# Fitting a nanobody to a RidA family protein

How does a binder cover a surface that is both greasy and polar? This site on a RidA family protein from Alphaproteobacteria mixes aromatic rings and methionines, which favor burial, with charged side chains and loop backbone, which need hydrogen-bond partners once water is displaced.

Target: MPETRAPENGKAEHRKHRTGSPFEQAAAYSRAVRKGQFVYVSGTTGYDYAAMEMPADVADQARNCLTTIAASLAALDASMSDIVQARYYVTKPEYFETVAPVLAEYLGGIDPAATMIVCDLIRPEMLIEIEVTAQLDQEKA

Starting nanobody: EVQLVESGGGLVQAGESLRLSCAASGSIDDMSMVGWYRQPPGKQREGVAAILFFGIKQYAESVKGRFAISKANAKNTVYLQMNSLRPEDTAVYYCKVLRGTDSYWGQGTQVTVSS

Backbone model:
Amino acid sequence: MPETRAPENGKAEHRKHRTGSPFEQAAAYSRAVRKGQFVYVSGTTGYDYAAMEMPADVADQARNCLTTIAASLAALDASMSDIVQARYYVTKPEYFETVAPVLAEYLGGIDPAATMIVCDLIRPEMLIEIEVTAQLDQEKA
Amino acid sequence: EVQLVESGGGLVQAGESLRLSCAASGSIDDMSMVGWYRQPPGKQREGVAAILFFGIKQYAESVKGRFAISKANAKNTVYLQMNSLRPEDTAVYYCKVLRGTDSYWGQGTQVTVSS
């Protein structure tokens, strides 16, 4: 029974998306969480779970991040166009020039509010991690 | 620089087991990950099993419940126990270690499973 009772049922939608990644169990987190009209996607590295590979190149890692984010949003009935905020964590300042064309390819026209920070990530093979928040339009009658 | 040598491959019947070993020339304690990959005839290489950081293990869906990856750090060796083998498991099996962004591969060992 969908949202036909929205006025009487003031409860926001609350769904969790998990991919079965062993890290999700080990660290007690979800790939993404939807609460109401907001979708919070966990920090996403360039690890390719299907291939079991971490690309050596930061641009390839960024593509993997964004591909995984897109799939995570889709699993909770959202899309990349719903992203309103993005945070990029890179391990070197020169990576901005390398990843910027990838960001433009995937997020151009969506243009979320964004921050990029240079910092360590939890493993040396991780060159970029991306965190996004999406907001869906309120359902209309 | 890390050298890897796989062993334990061979010809087996469907339903049988094999154990693959991968001996590393140096310590594997500080690797970002260690894993087994396979290349079936005429196909791209695919991931089979990996040990990630914190000892967390990942398996391809097609091998879950049948294969088990392990490592013995004191022996610098990675293992793949393959049970209930099927003809579709036929492939050259490679071990790989990742140190930072650098990958090191073994030369591979052939596993052939006849029906």

Effects on binding are judged by computer from modelled interfaces, so neither structures nor outcomes are measured. Numbering is sequential along each chain, with no antibody scheme, and all edits are in the binder.

Initially, binder CDR2 residues L52, F53 and I56 gather around target F23. Binder Y37 and Q58 hydrogen-bond to a target loop, and binder K96 forms a salt bridge with target E53.

## M31A and I56V

Problem: What happens when two hydrophobic side chains shrink?

Solution: The pair is predicted to stabilize the complex, and this mutant becomes the running best. Residue 31 in CDR1 still only grazes target R123, and residue 56 still rests on the target's helical P22 and F23, so the contacts leave the gain unexplained.

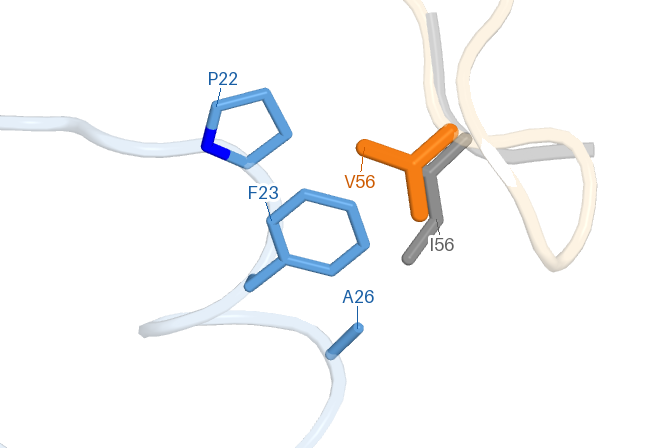
I56V beside target P22, F23 and A26, with the old side chain gray, the new orange and target residues blue. Dashes in these pictures mark polar contacts in a single prediction; the text counts only contacts that most of the models share.

## V56P, Y59I and G100R

Problem: How do proline and isoleucine in CDR2 fare alongside arginine in CDR3?

Solution: Strong destabilization is predicted, and the edits are dropped. No reliable pose emerges. Binder Y59 and G100 were marginal contacts, whereas V56 lay against the target helix, where proline might distort the binder's backbone.

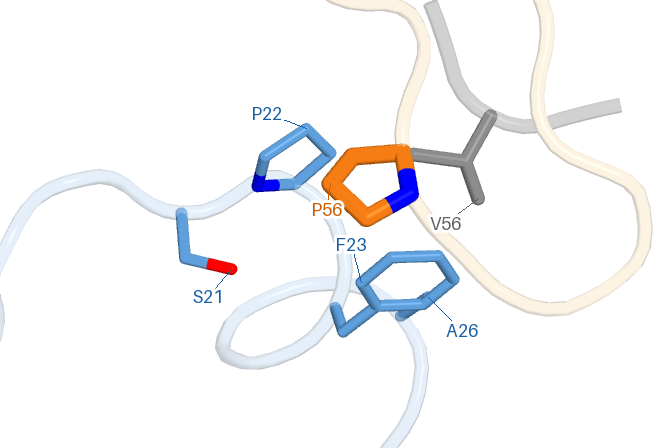
V56P laid onto the earlier pose, near target S21, P22, F23 and A26.

## L52F, V56F, Q58I and L98H

Problem: Does a greasier CDR2, with histidine in CDR3, suit this surface?

Solution: This mutant is predicted to destabilize the complex greatly and is set aside. Both new phenylalanines touch target Y49, and neither keeps its predecessor's contact with target F23. Isoleucine cannot reproduce the hydrogen bonds from binder Q58 to target Y47 and the Y49 backbone, a plausible cost. Residue 98 stays against target E125.

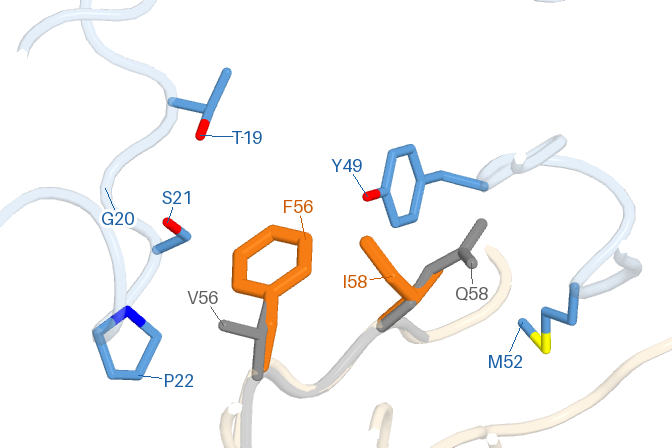
V56F and Q58I near target S21, P22, Y49 and M52, with the old binder laid onto the new pose.

## S32A, K57L and L98Y

Problem: What follows if CDR1 loses a hydroxyl, CDR2 loses a charge and CDR3 gains a tyrosine?

Solution: The prediction is a less stable complex, so the running best stands. Alanine loses serine's hydrogen bond to target E125, while residue 98 trades contact with that glutamate for a bond to the target's M54 backbone. Residue 57 remains peripheral. A looser hold on the glutamate may be responsible.

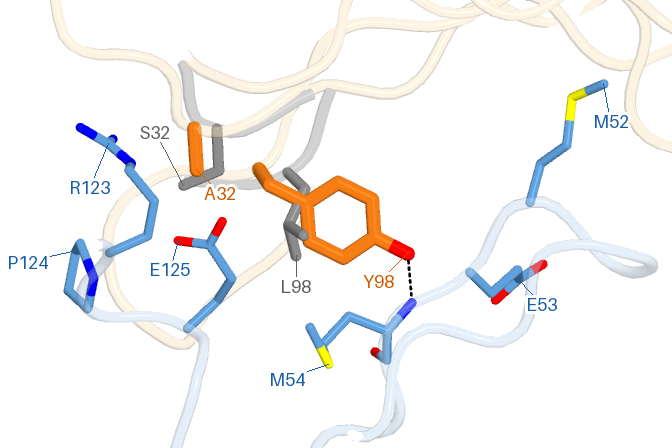
S32A and L98Y with target M54, R123 and E125.

## M33P, L52M, V56I and Q58Y

Problem: What does a CDR1 proline do together with three CDR2 replacements?

Solution: They are predicted to destabilize the complex severely, and none is kept. The pose shifts, and residue 33 moves from target Y47 to target M52. Tyrosine makes neither of glutamine's hydrogen bonds, and binder S32 loses target E125. Isoleucine's added reach to target A26 apparently cannot compensate.

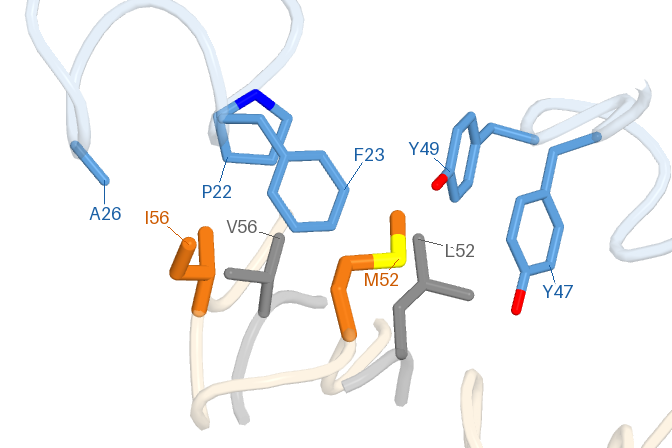
V56I and L52M among target P22, F23, A26, Y47 and Y49.

## M33I, L52F, V56I and Q58N

Problem: What about two isoleucines, a ring at 52 and a shorter amide at 58?

Solution: This combination is predicted to stabilize the complex, and all four edits carry forward. Where leucine touched target F23 and Y47, binder F52 also reaches Y49 and M52, plausibly because a flat ring suits this aromatic, sulfur-containing patch. Asparagine gives up the bond to target Y47 but, unlike the earlier isoleucine and tyrosine, preserves the one to the Y49 backbone. Binder I33 stays on target Y47, and binder I56 adds target A26. No single edit can claim the gain.

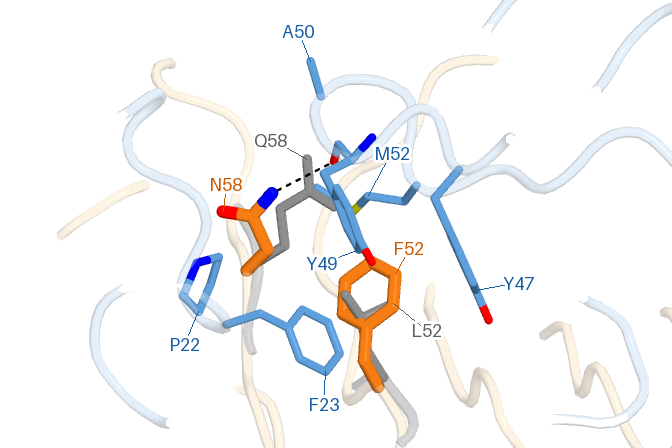
L52F and Q58N with target P22, F23, Y47, Y49 and M52.

## A31F, F52Y, K57T and N58D

Problem: How does a ring at 31 combine with two hydroxyls and a carboxylate in CDR2?

Solution: A large loss of stability is predicted, and the mutant is discarded. In a shifted pose, binder F31 meets target R123, but binder Y52 leaves target F23, Y47 and M52. Residues 57 and 58 make no lasting contact. Aspartate lacks asparagine's side-chain donor, which may explain the lost bond to the target's Y49 backbone.

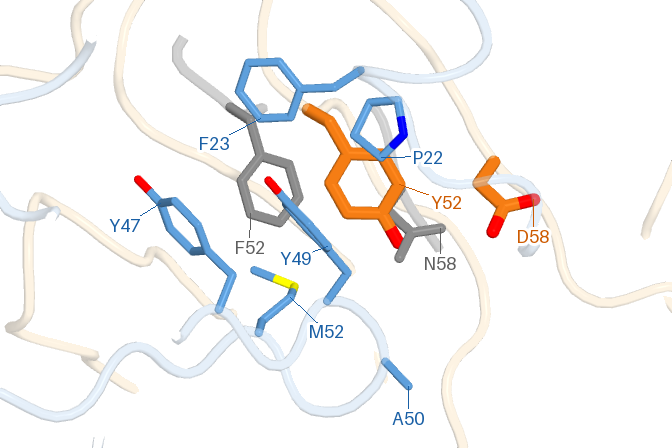
F52Y and N58D near target F23, Y47, Y49 and M52.

## A31F and D102T

Problem: Do edits at the margin, in CDR1 and CDR3, matter?

Solution: These are predicted to destabilize the complex sharply and are not retained. Phenylalanine loses alanine's faint contact with target R123, and residue 102 has no steady partner before or after. The contacts do not account for so large an effect.

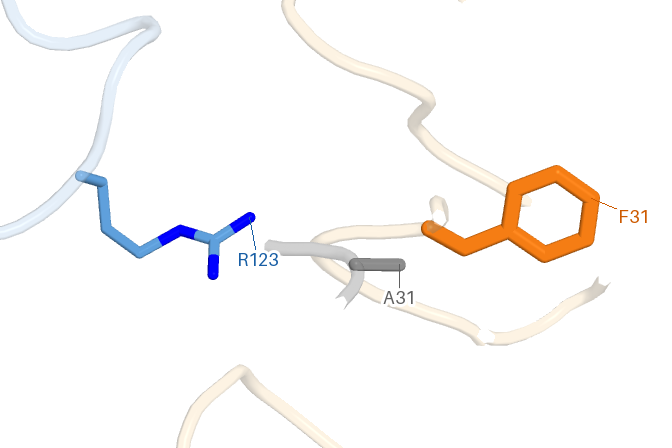
A31F beside target R123.

## A31F and K57T

Problem: What if the same phenylalanine comes with threonine at 57?

Solution: Destabilization is predicted, leaving the running best in place. Both positions only skim the target, before and after. Elsewhere, binder D30 and S32 lose hydrogen bonds to target R123, and binder Y37 changes backbone partners, suggesting an indirect disturbance.

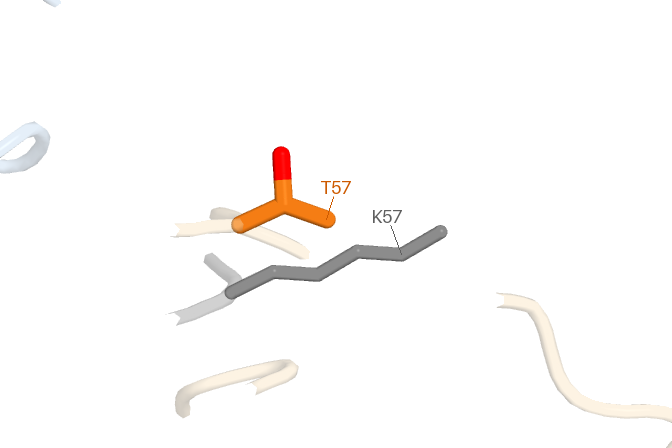
K57T, with no target residue near enough to draw.

## K57T and D102T

Problem: What do the two threonines do together?

Solution: Predicted stability is essentially unchanged, and the running best stays. Residue 57 still brushes target P22, and residue 102 remains unengaged. By inference, A31F is the likelier liability in the previous two mutants.

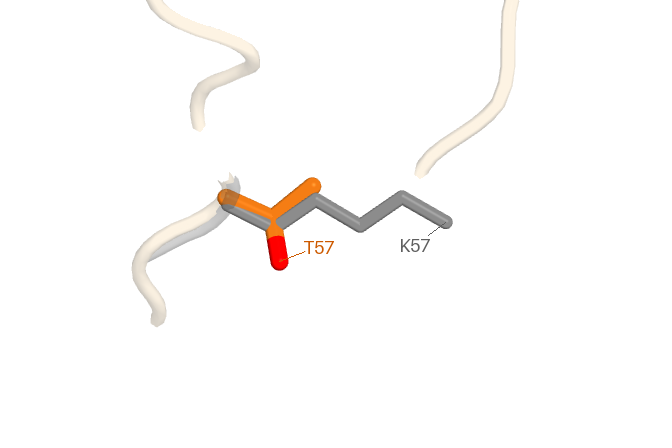
K57T, shown with no target residue in range.

## I28L, A31M, F52L and D102T

Problem: What comes of restoring the starting residues at 31 and 52 while editing two positions outside the interface?

Solution: The edits are predicted to destabilize the complex heavily and are abandoned. The pose moves, with leucine touching target P22 and Y49 but missing F23, Y47 and M52. The other edited residues make no stable contact. Losing the ring probably matters, though bulk at 31 may contribute.

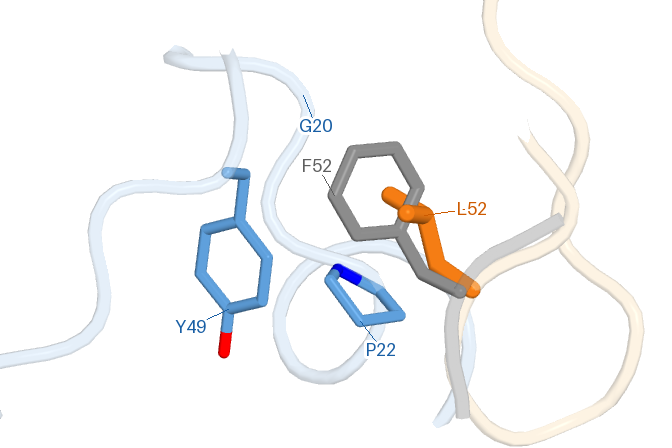
F52L near target G20, P22 and Y49, with the old binder laid onto the new pose.

## V34I, F53Y and G55D

Problem: How does the interface respond to an extra carbon at 34, a hydroxyl at 53 and an acid at 55?

Solution: The trio is predicted to stabilize the complex, giving a new running best. Binder Y53 keeps the ring's contacts with target F23, Y47, R123 and M126, gives up I122, and adds a hydrogen bond to target Y49. That bond is an attractive explanation, although residues 34 and 55, without steady contacts, could influence loop shape.

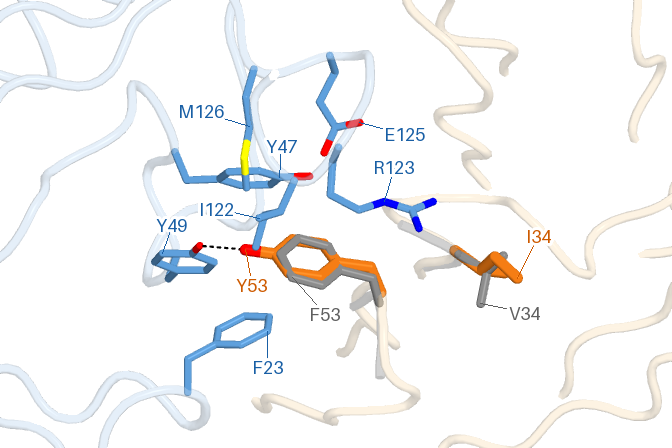
F53Y and V34I with target F23, Y47, Y49, R123 and M126.

## A31F, Y53F and R99L

Problem: What happens with phenylalanines at 31 and 53 and leucine in CDR3?

Solution: The complex is predicted to be destabilized, so these edits go no further. Residue 53 keeps its packing but loses the bond to target Y49, and the binder's D30 backbone releases target R123. Residue 31 stays marginal and 99 unengaged. Either the missing hydroxyl or bulk at 31 could be at fault.

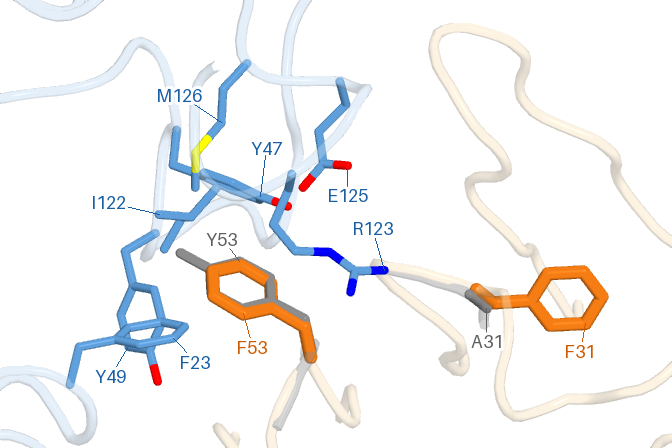
Y53F and A31F with target F23, Y47, Y49 and R123.

## S32T, N58H and Y59G

Problem: What results from exchanging two hydrogen-bonding side chains for others and placing glycine at 59?

Solution: Major destabilization is predicted, and the running best holds. Binder T32 keeps the bond to target E125 but loses that to R123, while binder H58 still bonds to the target's Y49 backbone. Binder Y53 loses its own bond to target Y49. Residue 59 hardly meets the target, but glycine might loosen the strand.

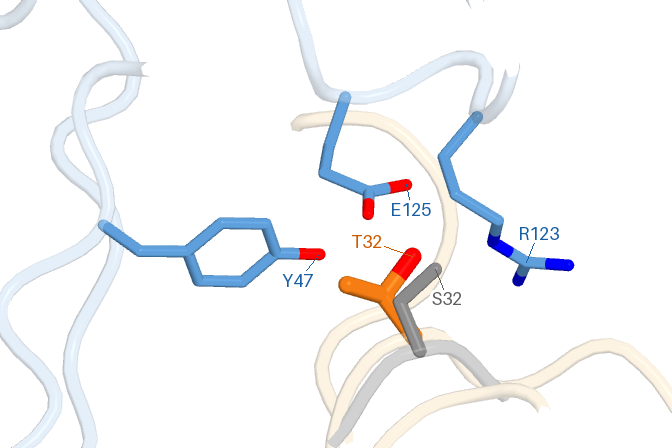
S32T among target Y47, R123 and E125.

## S32T, F52Y, Y53D and L98F

Problem: How do tyrosine and aspartate at the center of CDR2 fare with larger residues at 32 and 98?

Solution: They are predicted to destabilize the complex greatly and are rejected. The pose is too uncertain to assign contacts. One inference is that aspartate puts a charge where a ring covered target F23, Y47 and M126.

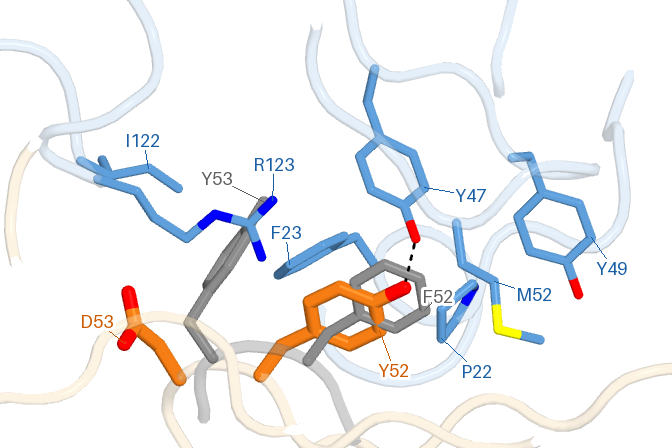
F52Y and Y53D with target F23, Y47, Y49, M52 and R123.

## What this target wants

The overall best carries M31A, M33I, V34I, L52F, F53Y, G55D and Q58N, and is predicted to form a far more stable complex than the start.

Final nanobody: EVQLVESGGGLVQAGESLRLSCAASGSIDDASIIGWYRQPPGKQREGVAAIFYFDIKNYAESVKGRFAISKANAKNTVYLQMNSLRPEDTAVYYCKVLRGTDSYWGQGTQVTVSS

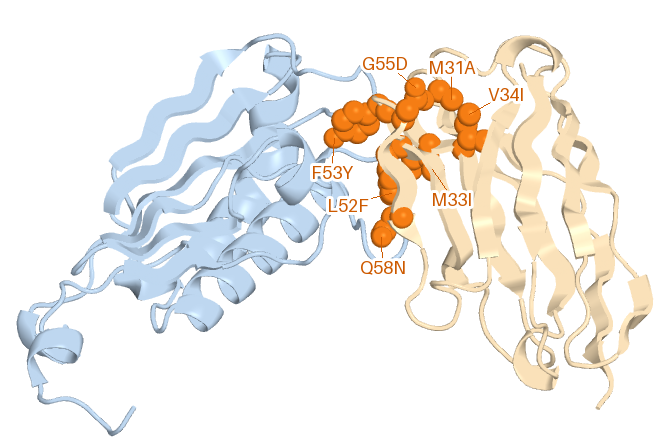
The final complex, with the target pale blue, the binder pale orange and side chains differing from the start as orange spheres.

The predictions favor an aromatic center, with binder F52 and Y53 against target F23 and Y47, and the Y53 hydroxyl bonded to target Y49. Aliphatic binder residues surround it: I33 on target Y47, I56 on target P22 and F23, and L98 on target M54 and E125.

They also favor well-placed polar partners: an amide at binder position 58 and tyrosine at 37 for the target's loop backbone, serine at 32 for target R123 and E125, and lysine at 96 for target E53.

Because the edits come in groups, the warnings are inferences. The predictions favor keeping binder position 31 small and avoiding tyrosine at 52, proline at 33 or 56, aspartate at 53, and any side chain at 58 that gives up the backbone hydrogen bond.